# Editing a nanobody against a phage glutaredoxin

The binder covers a mostly helical surface of GrxC, a glutaredoxin-family protein from an uncultured Caudovirales phage. Two helical stretches supply a patch of leucine, valine and tyrosine side chains, bordered by polar and charged groups.

Target sequence: MIEVYGKDGCNYCTLAQKLLDEKKISYDYIKLGVDITSEEFKEKFPGQKTVPVIVAHGMKVGGYTELVDYIEETSGGYGEQQL

Starting nanobody (VHH): QVQLVESGGGPVEAGGSLRLSCAASGRFSKNFIFAWFRQAPGKEREFLSVLAWGTGVTSIADSVKGRFTMSRDPAKITVYLQMNGLKPEDTAVYYCAADPNGDGNIDDENDPGIDWGQGTQVTVSS

In silico complex, binder last:
């Protein structure tokens, strides 16, 4: 299960969702200030200052760029765009 | 740091079309993020579209959805903004922006990690 923590007006959050949709990977979107408070977010991710935050199978992956790496690593070898 | 050069702006009649180009030079990575913004006189800079270079994933602002599209040419490290059905309210300076490492904040125009082009003027006459 993949979770994406994000907020409105966050273009990198939108890119993460679009990437997951394109790869047909299901995820839950958790919106700060709606689904989780800022205090709860800070408790869950101490020191985290940016969104998106992607969690895969209970482990923090990171932001958008780390999600890209995660998908490549779990797709089983060199990706379609690698040399 | 990358250098960004916009082109393709100019005068156009209402209902017309323009295709803006943003050519990038410098170090390129799979994490490269491009965006288009515009700023009309006396208004704040407005986000239009964003593209993740490595994946090709794009998003476009609701205000221009259905009229504007963003695309890329992998052979030239160039992104485009195709603008159709232009209206006088689209008159603005259009800016290309980039996050070369994907670790900045493209939503913050003051972020020193974001590179900006010089802008290209689009003027839509009625």
């Amino acid at each position: 299960m993949i979770e994406v923590y994000g907020k409105d007006g966050c273009n990198y959050c939108t890119l993460a969702q679009k990437l997951l949709d394109e790869k047909k990977i299901s995820y839950d979107y958790i919106k700060l200030g709606v689904d989780i408070t800022s205090e709860e977010f800070k408790e869950k991710f101490p020191g985290q200052k940016t969104v998106p935050v992607i969690v895969a199978h209970g482990m923090k992956v990171g932001g958008y760029t780390e999600l890209v790496d995660y998908i490549e690593e779990t797709s089983g070898g060199y990706g379609e765009q690698q040399l | 740091q990358v250098q960004l050069v916009e082109s393709g702006g100019g005068p156009v009649e209402a209902g017309g079309s323009l295709r803006l180009s943003c050519a990038a030079s410098g170090r390129f990575s799979k994490n490269f993020i491009f965006a288009w913004f515009r700023q009309a006189p006396g208004k704040e800079r407005e986000f239009l579209s964003v593209l993740a270079w490595g994946t090709g994933v794009t998003s476009i602002a609701d205000s221009v959805k259905g009229r504007f599209t963003m695309s890329r040419d992998p052979a030239k490290i160039t992104v485009y903004l195709q603008m159709n059905g232009l209206k006088p309210e689209d008159t603005a300076v259009y800016y290309c922006a980039a996050d070369p490492n994907g670790d900045g904040n493209i939503d913050d125009e003051n972020d020193p990690g974001i590179d900006w082009g010089q802008g290209t003027q689009v003027t839509v006459s009625s």

Numbering is sequential along each chain and follows no antibody scheme. Every structure and binding outcome here is computed, not measured.

The binder's CDR1 lies against target residues Y12, L15, Y64, T65, D69 and E72. CDR2 covers target N11, L15, K18, L19, Y64 and V68, while CDR3 hydrogen-bonds to target N11 and Y12. Each candidate is made from, and compared with, the best design so far, called the parent.

## V50H+T55V

V50H+T55V brings a large predicted loss, and the candidate cannot be placed reliably on the target. In the parent, V50 rests against target N11 and L15, and T55 hydrogen-bonds to target Y64. Histidine may crowd the first site, while valine lacks the hydroxyl of threonine. Either edit could be responsible.

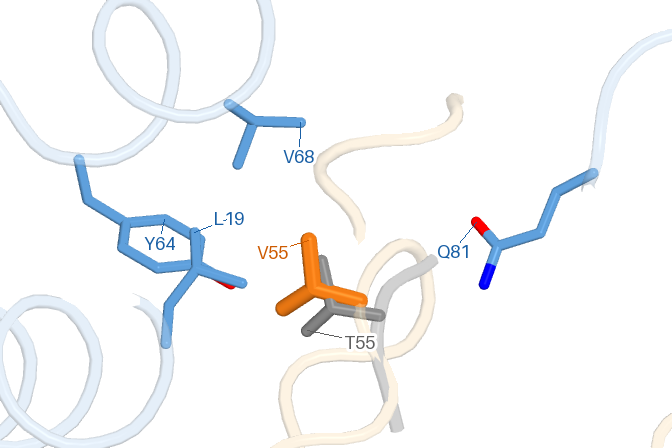
T55V laid onto the parent's pose near target L19, Y64 and V68, with the old side chain gray, the new one orange and target residues blue. Each close-up shows one of several predicted models, with close polar atoms joined by dashes; the text goes by what most predictions agree on, which may be fewer bonds.

## S59D

With S59D, predicted binding is essentially unchanged. Serine only grazes target T14 and K18, whereas aspartate contacts both and forms a salt bridge with K18. Exposed charge pairs often gain little over contact with water, which may apply here. The parent stays.

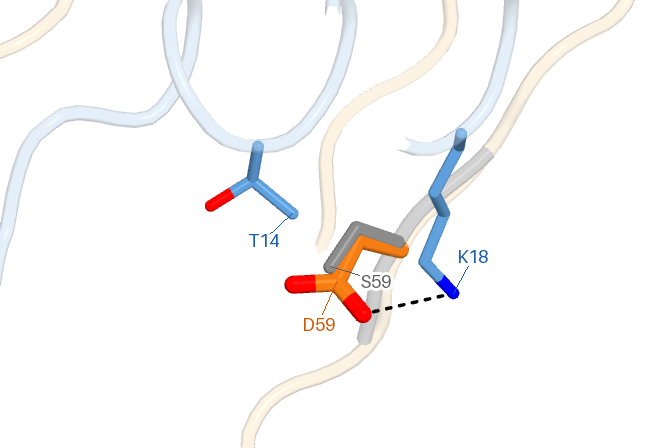
S59D beside target T14 and K18.

## N31Q

N31Q reduces predicted binding and leaves the pose uncertain. The parent's asparagine sits against target T65. Glutamine carries the same amide one carbon farther out, perhaps a poor fit for this spot.

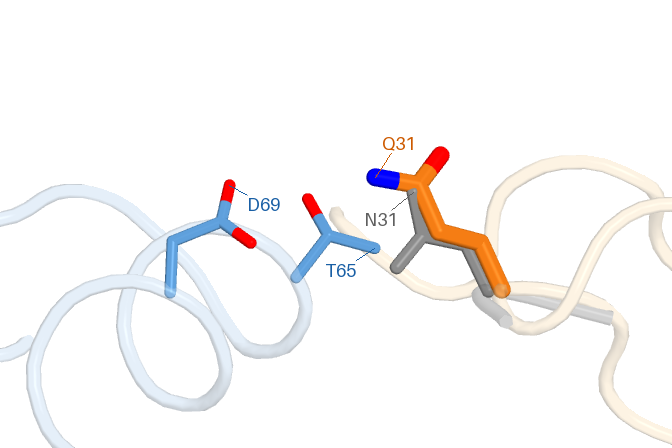
N31Q laid onto the parent's pose near target T65 and D69.

## I33E+T55I

For I33E+T55I, predicted binding falls sharply, with no dependable pose. The parent's I33 nestles among target Y12, L15 and Y64, where a charge would probably be costly to bury. T55I also removes the hydroxyl near target Y64, so the two effects cannot be separated.

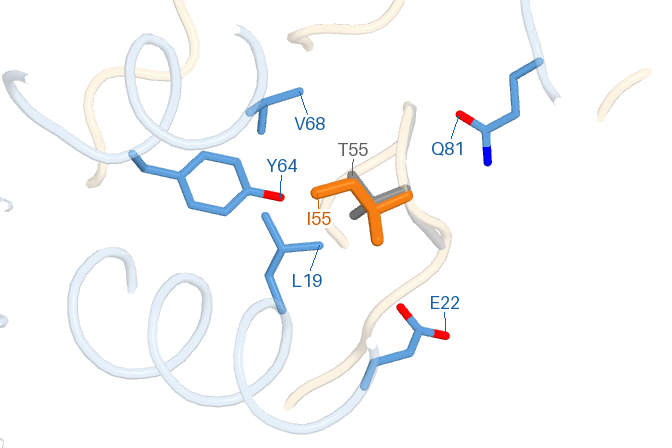
T55I laid onto the parent's pose near target L19, Y64 and V68.

## A52V+D107Y

A52V+D107Y gives a large predicted loss and no trustworthy complex. The parent's small A52 fits against target L15 and Y64, and its D107 hydrogen-bonds to both the backbone and side chain of target N11. Valine needs more room, and tyrosine is unlikely to reproduce the carboxylate's bonds.

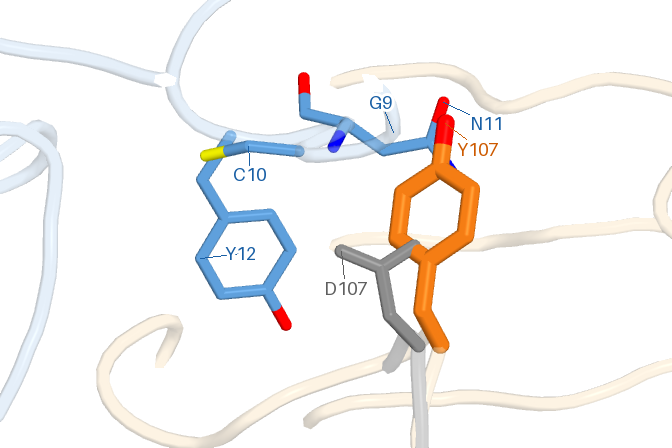
D107Y laid onto the parent's pose near target G9, C10, N11 and Y12.

## V50I+A52V

Predicted binding is greatly reduced by V50I+A52V, and the pose is unresolved. Both parent residues touch target L15, and both replacements stay hydrophobic but grow. This suggests little spare room over that leucine.

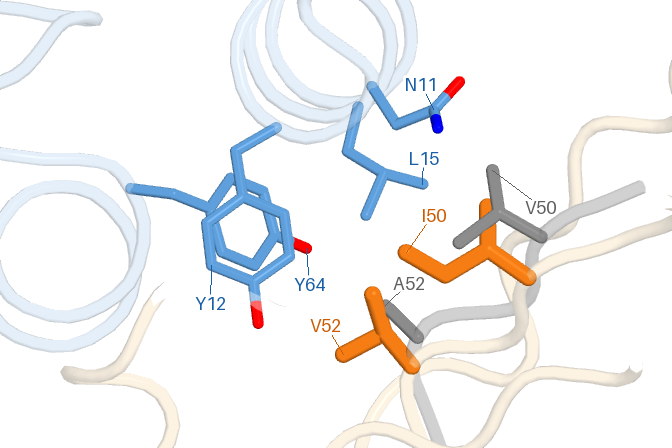
V50I+A52V with target N11, Y12, L15 and Y64.

## A52L+G54T+G102T

A52L+G54T+G102T produces a large predicted loss, with no reliable placement. The parent's G54 makes no lasting target contact, and G102 only brushes target Y12 and T65. Leucine may overfill position 52, but replacing the glycines could also strain the loops, since glycine allows unusual backbone angles.

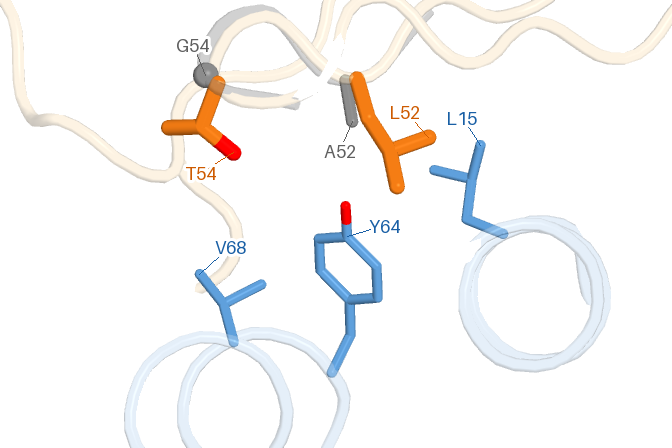
A52L and G54T laid onto the parent's pose near target L15, Y64 and V68.

## I33L+D99N

I33L+D99N leaves predicted binding about level. The pose shifts: binder residue 33 trades target Y64 for N11, and residue 99 loses its hydrogen bond to target Y12. Binder N31 gains hydrogen bonds to target Y12 and T65, but F47, A52 and T55 each give up packing, and binder K65 approaches the like-charged target K18. The changes appear to offset one another, and the parent is retained.

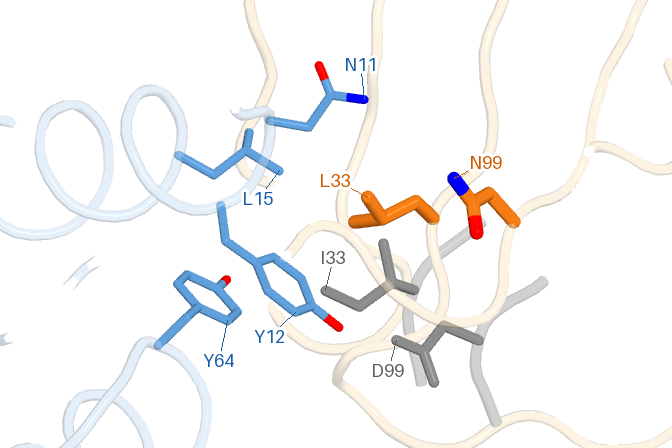
I33L+D99N with target N11, Y12, L15 and Y64.

## G54L+S59N+G104K

With G54L+S59N+G104K, predicted binding holds roughly steady. The new N59 lies more fully against target T14 and K18 than serine does. Binder L54 merely skims target V68 and E72, and K104, like the glycine it replaces, hardly reaches target Y12. These positions seem tolerant, but no edit is kept.

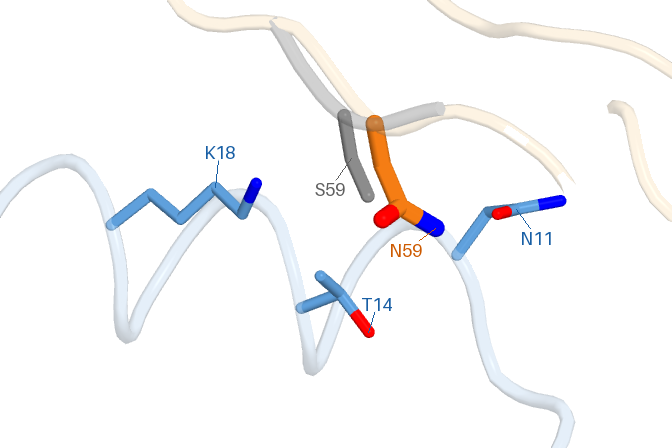
S59N beside target N11, T14 and K18.

## V50E+V57I+T58D

The predicted loss from V50E+V57I+T58D is large, and no pose is well supported. The parent's V50 and V57 both cover target L15, while T58 lightly touches target K18. A charge beside that leucine is a plausible cause, though extra bulk at 57 or the aspartate could contribute.

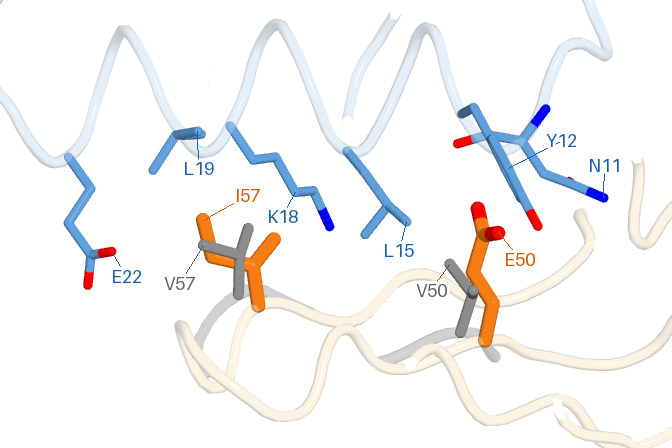
V57I and V50E with target N11, L15, K18 and L19.

## F28T+N31H+T58S

F28T+N31H+T58S improves predicted binding. Binder H31 keeps asparagine's contact with target T65, reaches V68 and hydrogen-bonds to D69; its compact ring offers both a packing surface and a donor. Binder residue 28 stays off the target, and 58 remains marginal. Elsewhere, the binder's G102 backbone bonds to target T65, while A52 loses target L15. Histidine is the likeliest contributor, though it is not isolated. This candidate becomes the parent.

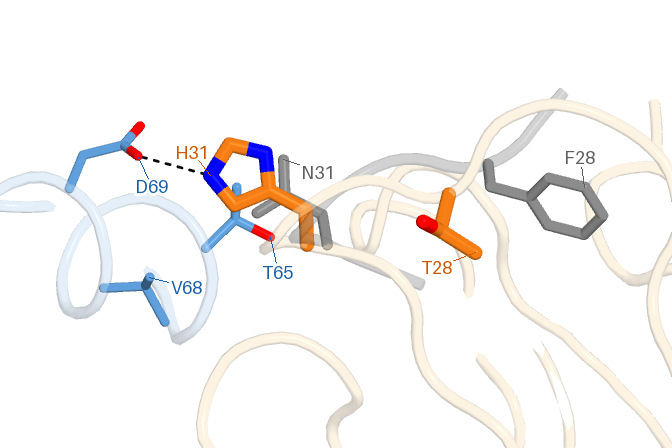
N31H and F28T with target T65, V68 and D69.

## D99E

D99E causes a large predicted loss and an uncertain pose. The parent's aspartate hydrogen-bonds to target Y12, and glutamate keeps the charge while extending it. Since the shorter asparagine is tolerated alongside I33L even without that bond, length seems the likelier problem.

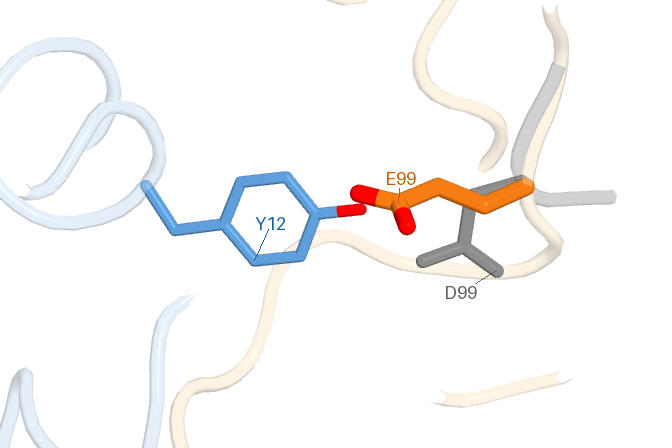
D99E laid onto the parent's pose near target Y12.

## S58T+D103Y

S58T+D103Y yields a predicted gain. Binder residue 58 returns to threonine, still only grazing target L15 and K18. Binder Y103 settles against target T65, which aspartate scarcely reaches. The broader ring, or the removal of a negative charge near an acidic helix, may help, though the edits are not separated. Both carry forward.

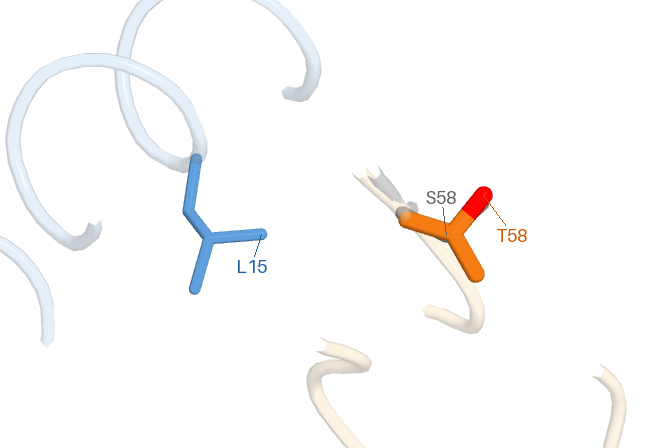
S58T near target L15.

## F32I

Predicted binding is greatly improved by F32I. Neither side chain makes sustained contact with the target, so the effect appears indirect. Binder V57 gains target Y64 and Y103 gains target E66, while K30 loses its salt bridge to target D69 and S59 loses contact with target K18. Isoleucine may reshape the support beneath the loops, but the contacts do not explain the size of the gain. This is the new parent.

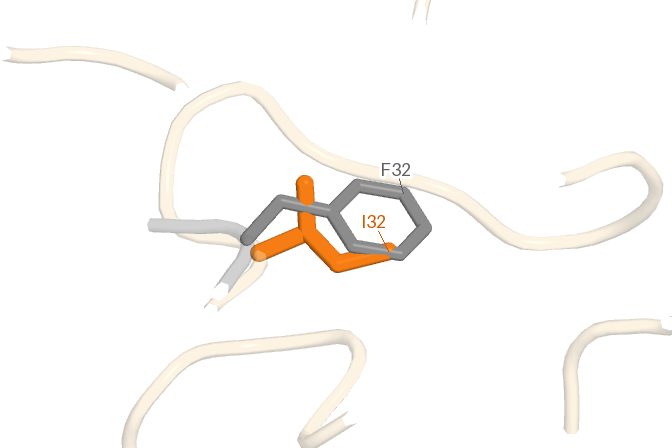
F32I, with no target residue close enough to be drawn.

## K30Y

K30Y makes no appreciable difference to predicted binding. Tyrosine replaces lysine's salt bridge to target E72 with a hydrogen bond and packing against the same residue. The exchange looks even, and lysine stays.

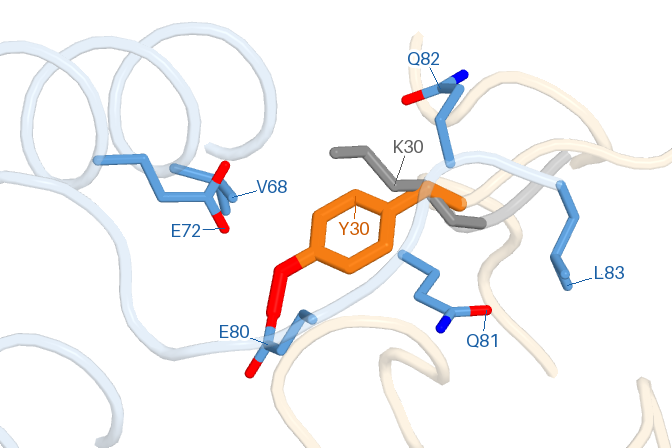
K30Y near target V68 and E72.

## G104W+D107Y

G104W+D107Y strongly reduces predicted binding and leaves no credible pose. Tryptophan adds bulk where the parent's glycine skims target Y12, and tyrosine removes the carboxylate that holds target N11. D107Y now features in two large losses, which implicates it without testing it alone.

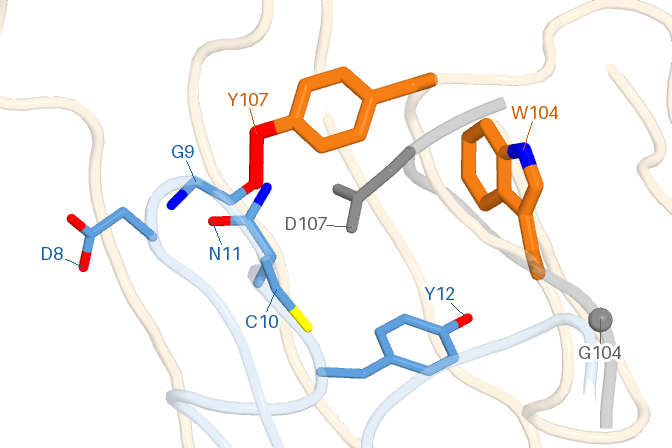
D107Y+G104W with target G9, C10, N11 and Y12.

## T28F+H31I+Y103D

T28F+H31I+Y103D leads to a large predicted loss, with the binder's placement in doubt. Isoleucine cannot supply histidine's hydrogen bond to target D69, and aspartate gives up the ring that covers target T65 and E66. Binder residue 28 has no steady target contact in the parent. The starting design accommodates both F28 and D103, pointing tentatively to H31I.

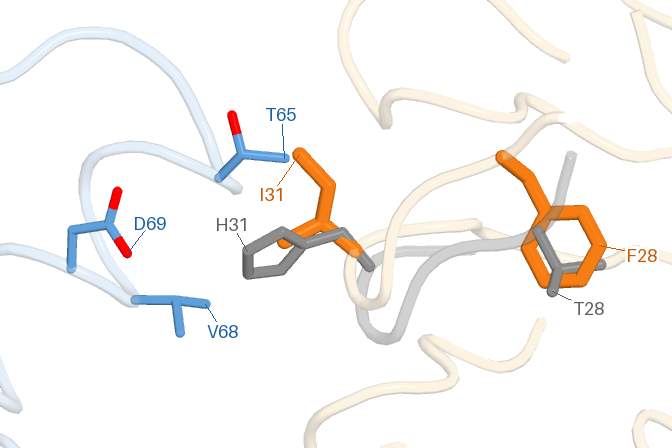
H31I and T28F laid onto the parent's pose near target T65, V68 and D69.

## The resulting design

The best design is the F32I candidate, which differs from the start by F28T+N31H+F32I+D103Y. Its modelled interface is confident, and its predicted binding is greatly improved over the start.

Final sequence: QVQLVESGGGPVEAGGSLRLSCAASGRTSKHIIFAWFRQAPGKEREFLSVLAWGTGVTSIADSVKGRFTMSRDPAKITVYLQMNGLKPEDTAVYYCAADPNGYGNIDDENDPGIDWGQGTQVTVSS

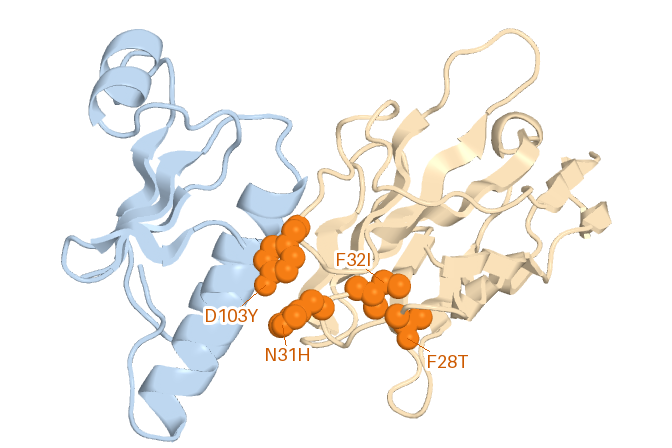
The final complex, with the target pale blue, the binder pale orange and side chains that differ from the start as orange spheres.

## What this target wants

The predictions favor closely fitted hydrophobic side chains over target L15, L19 and Y64, supplied by binder I33, V50, A52 and V57, with T55 adding a hydrogen bond to target Y64. At target N11 and Y12, they favor aspartates at binder positions 107 and 99, supported by F47 and I106.

Along the target helix from T65 to E72, the preferred combination is histidine at binder position 31, tyrosine at 103 and the backbone hydrogen bond from G102. Lysine and tyrosine serve about equally at 30, and 59 accepts several small polar residues. Isoleucine at 32 gives the clearest single-edit predicted gain, despite lying away from the target.

The predictions argue against lengthening D99 or using glutamine at 31. Less certainly, because these edits come in combinations, they disfavor charges at 33 or 50, extra bulk at 50 or 52, and loss of the T55 hydroxyl or D107 carboxylate.